The target was an acyl carrier protein from Nocardioides.

Target sequence: MTENGRERIERILVQEWSELLPEATVEPSSNIFALGAHSLMIGRIASRCRARHGIDLEFAAFFELPVIRDLARSAAERAAAS

Starting nanobody, numbered sequentially along the chain: QVQLQESGGGLVQAGGSLRLSCAASGTTSGILAMGWYRQAPGKERELVASISISGRIYYADSVKGRFTISRDNAKNTVYLQMNSLKPEDTAVYYCAVPALIDPALGLFDFYWGQGTQVTVSS

Modelled complex:
């Protein structure tokens, strides 16, 4: 079964946020600011996505699209458009 | 530095409506989003609604279809129209604004209003 780019990025974001917020329940529908995200976490997520997964996330995108599923959709669209 | 002034809270019967306002002043050029949180006695503060600079909107599931967030960019003011209010909506409502501290480093912090009480009687 082939996972599409949107679903892959969504799963990665859930995984990476769950690692930084081990006491929270992180889901694709989660809003990262409702979970308590702050600037150092956002920086680490962006860095890990690039280094571990080849996903580029702009800093401003986290504030425009704080729900994980929405950010993943946007990131997949940007990767496809290059 | 961002200063926030809320208004519009009060006492209302279940099923009624209130409109909250929050005006931002000071160094507003670094504002990243604007939103509303609420905290009922004995509970954790929760995000109710937010609006991004480009106008993208988020609502908590508990308020979808009843609350509407909007913003007047020229006045740096965010509004929360609260319809079909329920006793469970009783809380102190806080305006919150993430804003850049250092644009070069991408550092931000949240600025908070003092809060406005909303009480919904059955």
């Amino acid at each position: 079964m082939t996972e599409n780019g949107r679903e892959r990025i969504e799963r990665i974001l859930v995984q990476e946020w769950s690692e930084l917020l081990p006491e929270a329940t992180v889901e694709p529908s989660s809003n990262i600011f409702a979970l308590g995200a702050h600037s150092l976490m956002i920086g680490r997520i962006a860095s890990r996505c690039r280094a571990r997964h080849g996903i580029d996330l702009e800093f401003a995108a986290f504030f425009e699209l704080p729900v994980i599923r929405d950010l993943a959709r946007s990131a997949a669209e940007r990767a496809a458009a290059s | 530095q961002v200063q926030l002034q809320e208004s519009g809270g009060g006492l209302v019967q279940a099923g009624g409506s209130l409109r909250l306002s929050c005006a931002a002043s000071g160094t507003t050029s670094g504002i990243l989003a604007m939103g509303w949180y609420r905290q009922a006695p004995g509970k954790e503060r929760e995000l109710v609604a937010s609006i991004s600079i480009s106008g993208r909107i988020y609502y908590a599931d508990s308020v979808k279809g009843r609350f509407t967030i909007s913003r007047d960019n020229a006045k740096n003011t965010v509004y929360l129209q609260m319809n079909s209010l329920k006793p469970e909506d009783t809380a102190v409502y806080y305006c919150a604004v993430p804003a850049l501290i250092d644009p070069a480093l991408g550092l931000f912090d949240f600025y908070w209003g003092q809060g406005t009480q909303v009480t919904v009687s059955s």

Nothing was measured in the laboratory, and every structure and outcome was a computed prediction.

The first step swapped in S54Y, R56H and F108V, and the nanobody ended up a far weaker binder in the prediction. In CDR2 of the starting design, S54 had hydrogen bonded to the target's E64, and R56 had rested against the target's L65. In CDR3, F108 had touched the target's F33, H38, S39, I42 and F63. The variant could not be placed reliably on the target. Tyrosine may have been too bulky to replace serine, or valine too small to replace phenylalanine, but no single mutation could be blamed. The starting design remained the baseline.

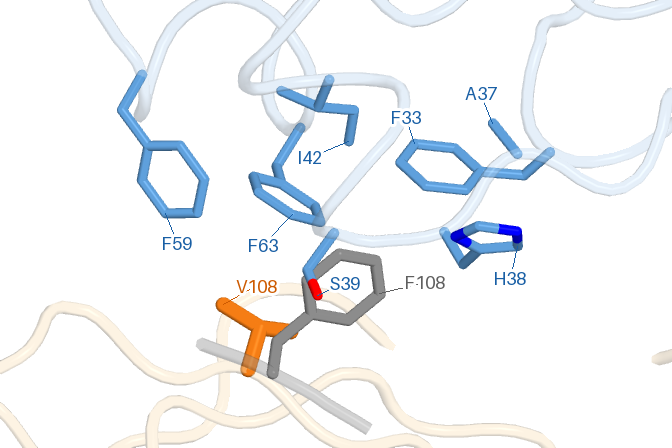
F108V laid onto the earlier pose near the target's F33, H38, S39, I42 and F63, with the old side chain gray, the new one orange and target residues blue. Throughout, dashed lines are the polar contacts of just the one model drawn; a bond that most other predictions lack is treated as absent in the text.

For the Y58K variant, predicted binding deteriorated sharply. The ring of Y58, in CDR2, had lain against the target's loop residues N31 and V67, whereas the lysine variant had no dependable bound structure. A flexible, charged chain was probably a poor substitute for a broad aromatic face, particularly beside a valine. The mutation was discarded.

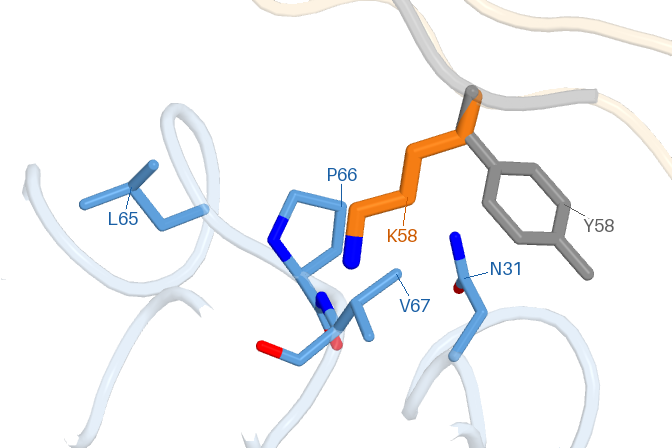
Y58K laid onto the earlier pose near the target's N31 and V67.

With F108I, modelled affinity fell far below that of the baseline, and the mutation was dropped. The way the variant bound was left uncertain. Because isoleucine is also hydrophobic, this suggested that position 108 needed more than a nonpolar side chain. The reach and flat shape of phenylalanine probably allowed it to span the target's surface from F33 to I42 and F63.

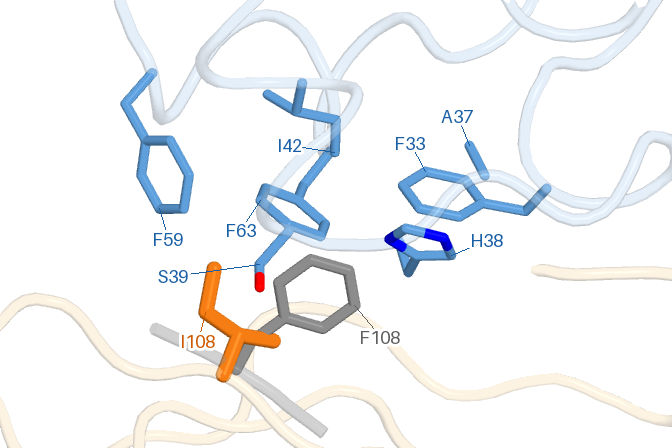
F108I laid onto the earlier pose among the target's F33, H38, S39, I42 and F63.

When the binder carried L100F, its predicted affinity rose. In CDR3, L100 had only grazed the target's F59, and the new phenylalanine made no consistent contact with the target. The differences lay elsewhere: the binder's L32 reached the target's A60, Y58 exchanged the target's V67 for A34, and D109 gained a hydrogen bond to the target's S39, while F108 lost contact with the target's H38. Any benefit therefore seemed indirect, perhaps arising from a shift in how the loop sat. L100F became part of the baseline.

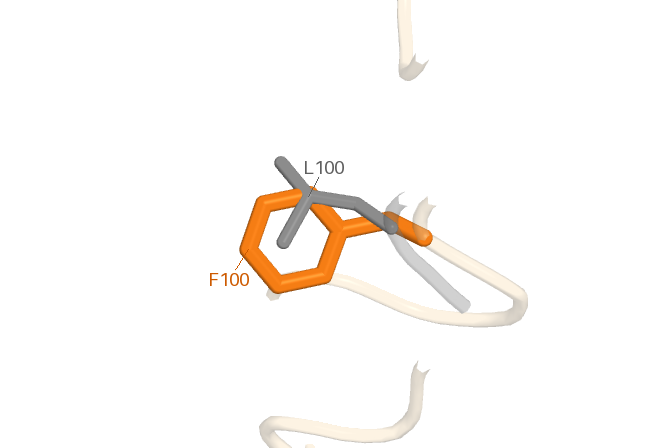
L100F, with the old binder laid onto the new pose and no target residue close enough to be drawn.

In the next prediction, F110Y appeared to compromise binding severely. The phenylalanine, in CDR3, had touched both F33 and F63 of the target, but the tyrosine kept only F33. The binder also gave up its recently acquired contacts with the target's A60, A34 and S39. In this setting the added hydroxyl apparently found no partner, and accommodating it may have disturbed the surrounding fit. The baseline kept F110.

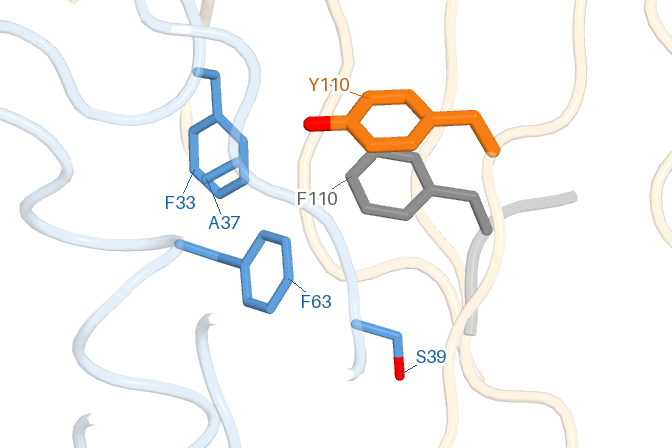
F110Y near the target's F33, A37, S39 and F63.

Swapping in I53N left the nanobody binding much like the baseline in the model. Both residues at this CDR2 position hydrogen bonded to the target's E64 through the backbone. Such a bond does not require a particular side chain, which probably explained why a polar residue could replace a hydrophobic one. The mutation offered no clear advantage and was not retained.

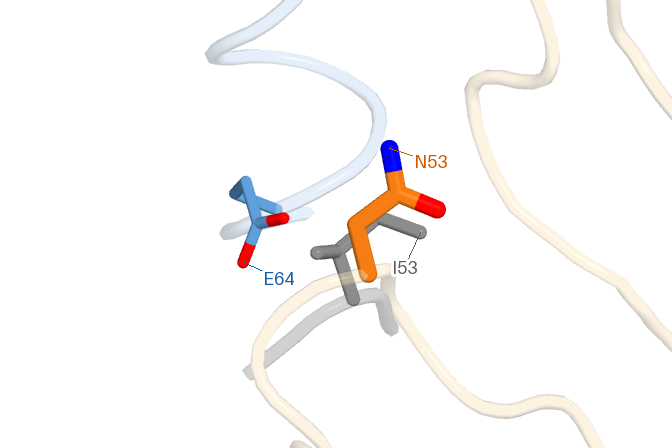
I53N beside the target's E64.

For the variant combining S52T, S54D and D109P, binding was predicted to deteriorate greatly. The binder's S52 and S54 had both hydrogen bonded to the target's E64, and D109 to the target's S39. No credible complex emerged after the change. Aspartate would have placed a negative charge beside the glutamate, threonine could have crowded it, and proline would have removed a polar group while constraining CDR3. These possibilities could not be separated, and all three mutations were set aside.

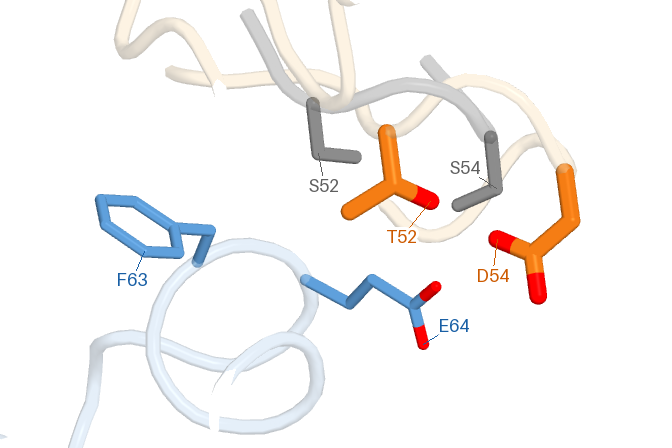
S52T and S54D near the target's F63 and E64.

With P98I, computed affinity dropped far below the baseline. P98, in CDR3, had sat against the target's F63, and the isoleucine variant had no well-defined position on the target. Isoleucine is chemically suited to an aromatic neighbour, so the difficulty may have been the loss of proline's rigidity or a poor fit among the binder residues then surrounding it. The baseline was unchanged.

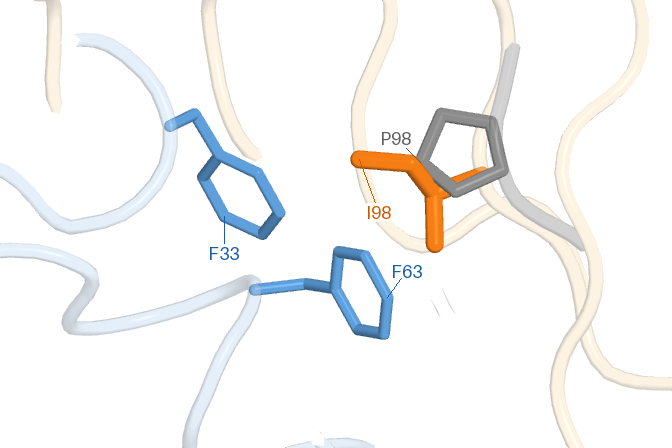
P98I laid onto the earlier pose near the target's F33 and F63.

When the binder carried F108E, its expected affinity fell steeply. In this baseline, F108 had lain against the target's S39, I42, F59 and F63, a mostly nonpolar patch. The variant gave no trustworthy binding geometry, plausibly because glutamate removed the ring and introduced a charge that would be costly to bury there. As with isoleucine, the result pointed to a need for a large hydrophobic face, and F108 was kept.

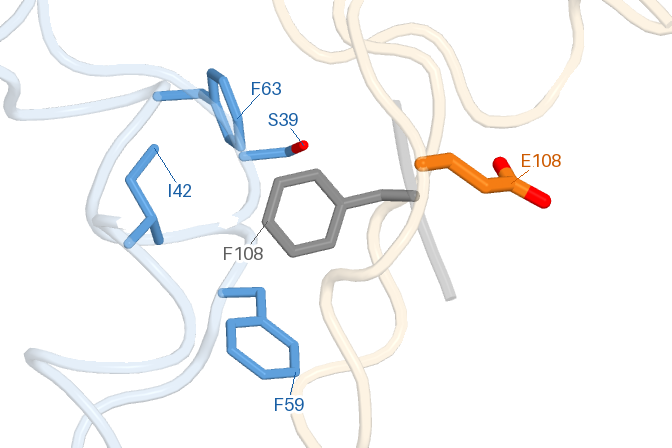
F108E laid onto the earlier pose among the target's S39, I42, F59 and F63.

Taken together, A33L, P98I and G106R appeared to boost binding in the prediction. In CDR1, the binder's A33 had scarcely reached the target's F63, whereas L33 rested on the target's F33. I98 touched both of these rings, where proline had touched only F63. In CDR3, R106 lay against the target's F59, which glycine had merely brushed. Elsewhere, the framework residue Y37 gained a hydrogen bond to the backbone of the target's F33, and Y58 and F108 recovered the target's V67 and H38, respectively. The binder's L32, L47 and Y58 lost contacts with the target's A60, F33 and A34, respectively.

The larger side chains probably covered the target's aromatic surface more completely, although none could be credited individually. Since P98I alone had been strongly unfavorable, its effect seemed to depend on one or both of the accompanying mutations. All three entered the baseline.

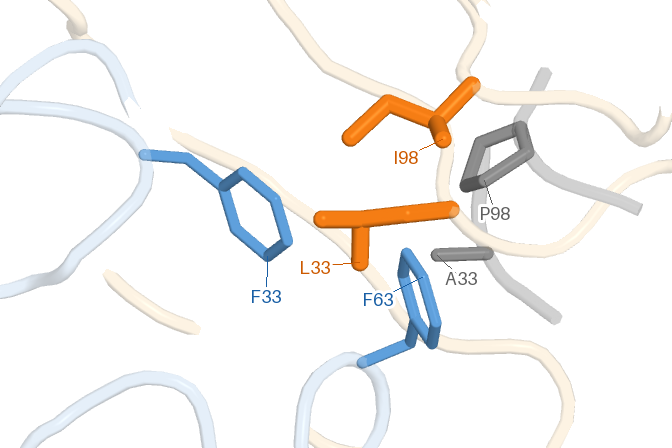
P98I and A33L beside the target's F33 and F63.

Swapping in L33M produced a much weaker binder in the model. The leucine had contacted only the target's F33, while methionine extended to F63 and P66 as well. However, the backbone of the binder's F108 lost a hydrogen bond to the target's S39. The longer side chain may have shifted the interface enough to break this bond, showing that touching more residues need not mean a better fit. L33 was retained.

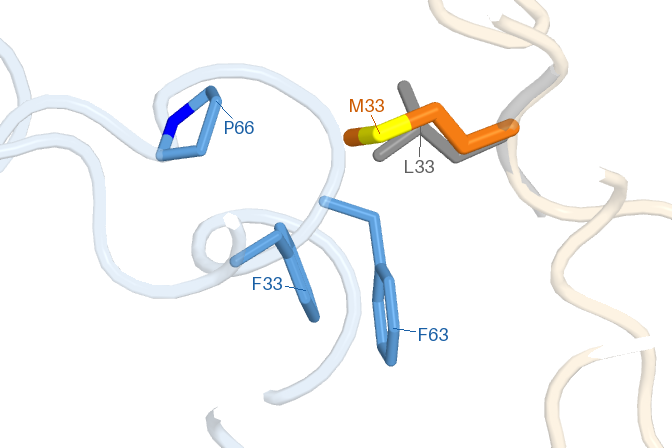
L33M near the target's F33, F63 and P66.

For the L32F variant, predicted binding deteriorated markedly. L32, in CDR1, had nestled against the target's F63, but with phenylalanine the binder's placement became uncertain. Although two aromatic rings can pair favorably, the space here probably could not accommodate the larger, more rigid side chain. The mutation was not carried forward.

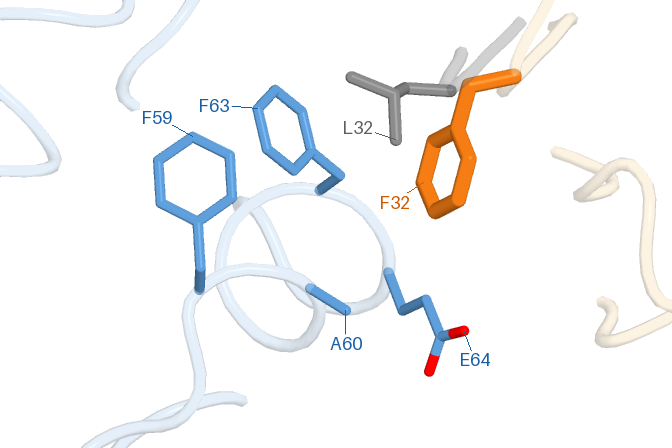
L32F near the target's F59, A60, F63 and E64.

With F110Y, now made on the baseline containing L33, I98 and R106, modelled affinity increased. F110 had touched only the target's F33 in this design. The tyrosine preserved that contact, extended to the target's G36 and A37, and hydrogen bonded to the backbone of A37. The intervening mutations had presumably positioned the ring so that its hydroxyl could find a partner. Phenylalanine also no longer had a contact with the target's F63 to lose, which may have helped to reverse the earlier result. Y110 joined the baseline.

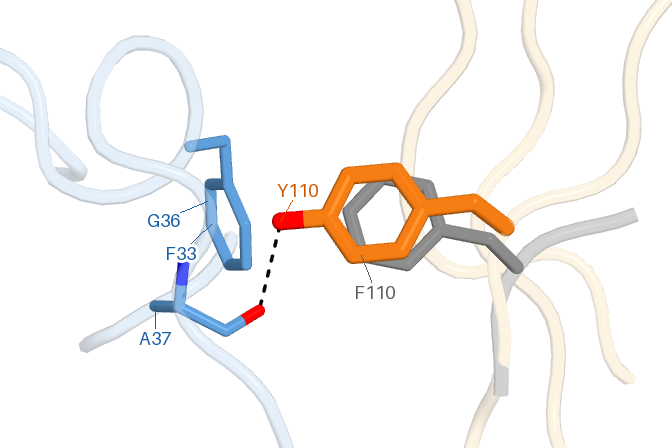
F110Y beside the target's F33, G36 and A37.

When the binder carried L107R, its predicted affinity held roughly steady. Leucine and arginine at this CDR3 position each made only glancing contact with the target's S39. The side chain probably pointed largely into solvent, where a charge would be easily tolerated. The baseline kept L107.

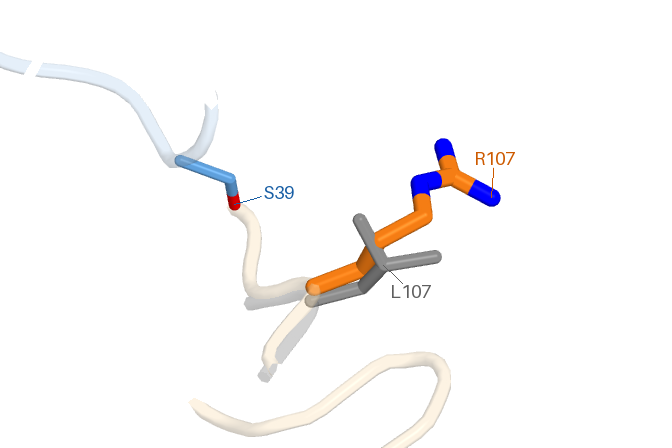
L107R near the target's S39.

In the calculation, F100V appeared to be about neutral. F100 had by now settled against the target's F59, which valine hardly reached, and the binder's Y110 also lost its contact with the target's G36. These contacts seemed to contribute little, perhaps because R106 and F108 also covered F59 in this baseline. F100 stayed in place.

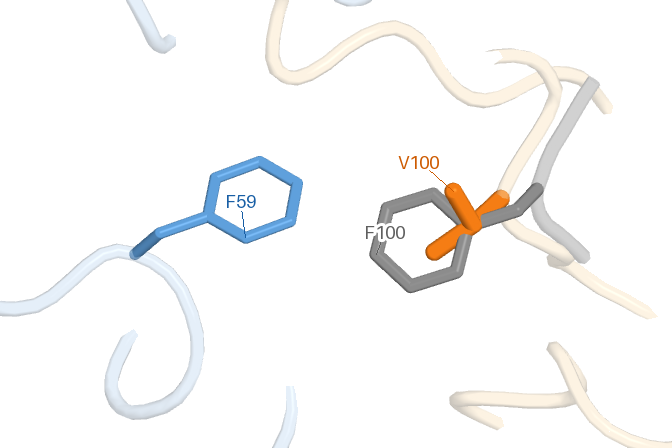
F100V near the target's F59.

Swapping in L33M, S52K and L107Q gave a far weaker predicted binder, with no reliable arrangement on the target. The binder's L33 had rested on the target's F33, S52 had hydrogen bonded to the target's E64, and L107 had been peripheral. L33M had already been strongly unfavorable alone and might have sufficed to explain the loss. Lysine could in principle pair with E64, but may have been too long for the space that serine occupied. None of the three was adopted.

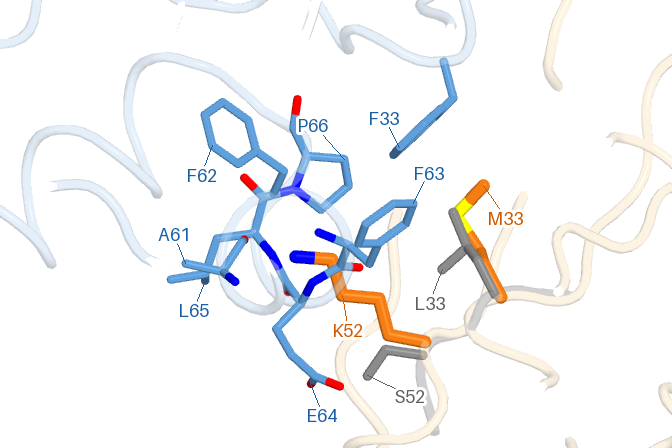
S52K and L33M laid onto the earlier pose near the target's F33, F63, E64 and P66.

The best design overall thus carried A33L, P98I, L100F, G106R and F110Y. It had a confidently modelled interface and was predicted to bind far better than the starting nanobody.

Final sequence: QVQLQESGGGLVQAGGSLRLSCAASGTTSGILLMGWYRQAPGKERELVASISISGRIYYADSVKGRFTISRDNAKNTVYLQMNSLKPEDTAVYYCAVIAFIDPALRLFDYYWGQGTQVTVSS

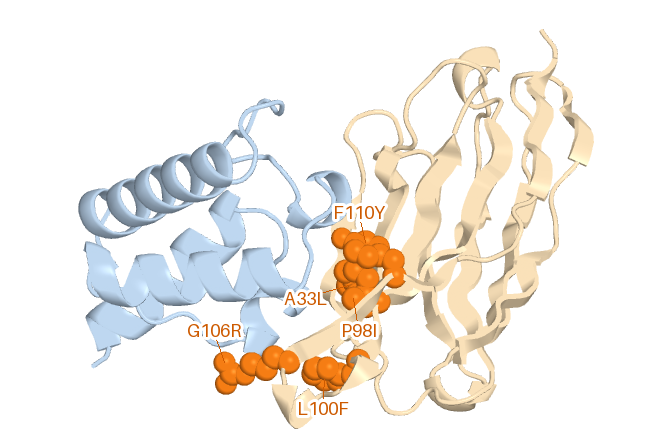
The whole final complex, with the target pale blue, the binder pale orange and the side chains that differ from the start shown as orange spheres.

The predictions favored a binder that closely covered the target's F33, F59 and F63. Phenylalanine at binder position 108 was central, supported by leucines at 32 and 33 and by I98 and R106, which were favorable when introduced together with L33. Around this core, the favored design held the target's E64 with small hydrogen-bonding serines at 52 and 54, and laid an aromatic ring at 58 against the target's N31 and V67. Tyrosine at 110 was preferred only where it could bond to the backbone of the target's A37. Binder positions 53, 100 and 107 tolerated the alternatives tried. The predictions argued against smaller or charged residues at 108, lysine at 58, phenylalanine at 32, methionine at 33 and isoleucine at 98 on its own, and, less certainly, against bulk or negative charge beside the target's E64.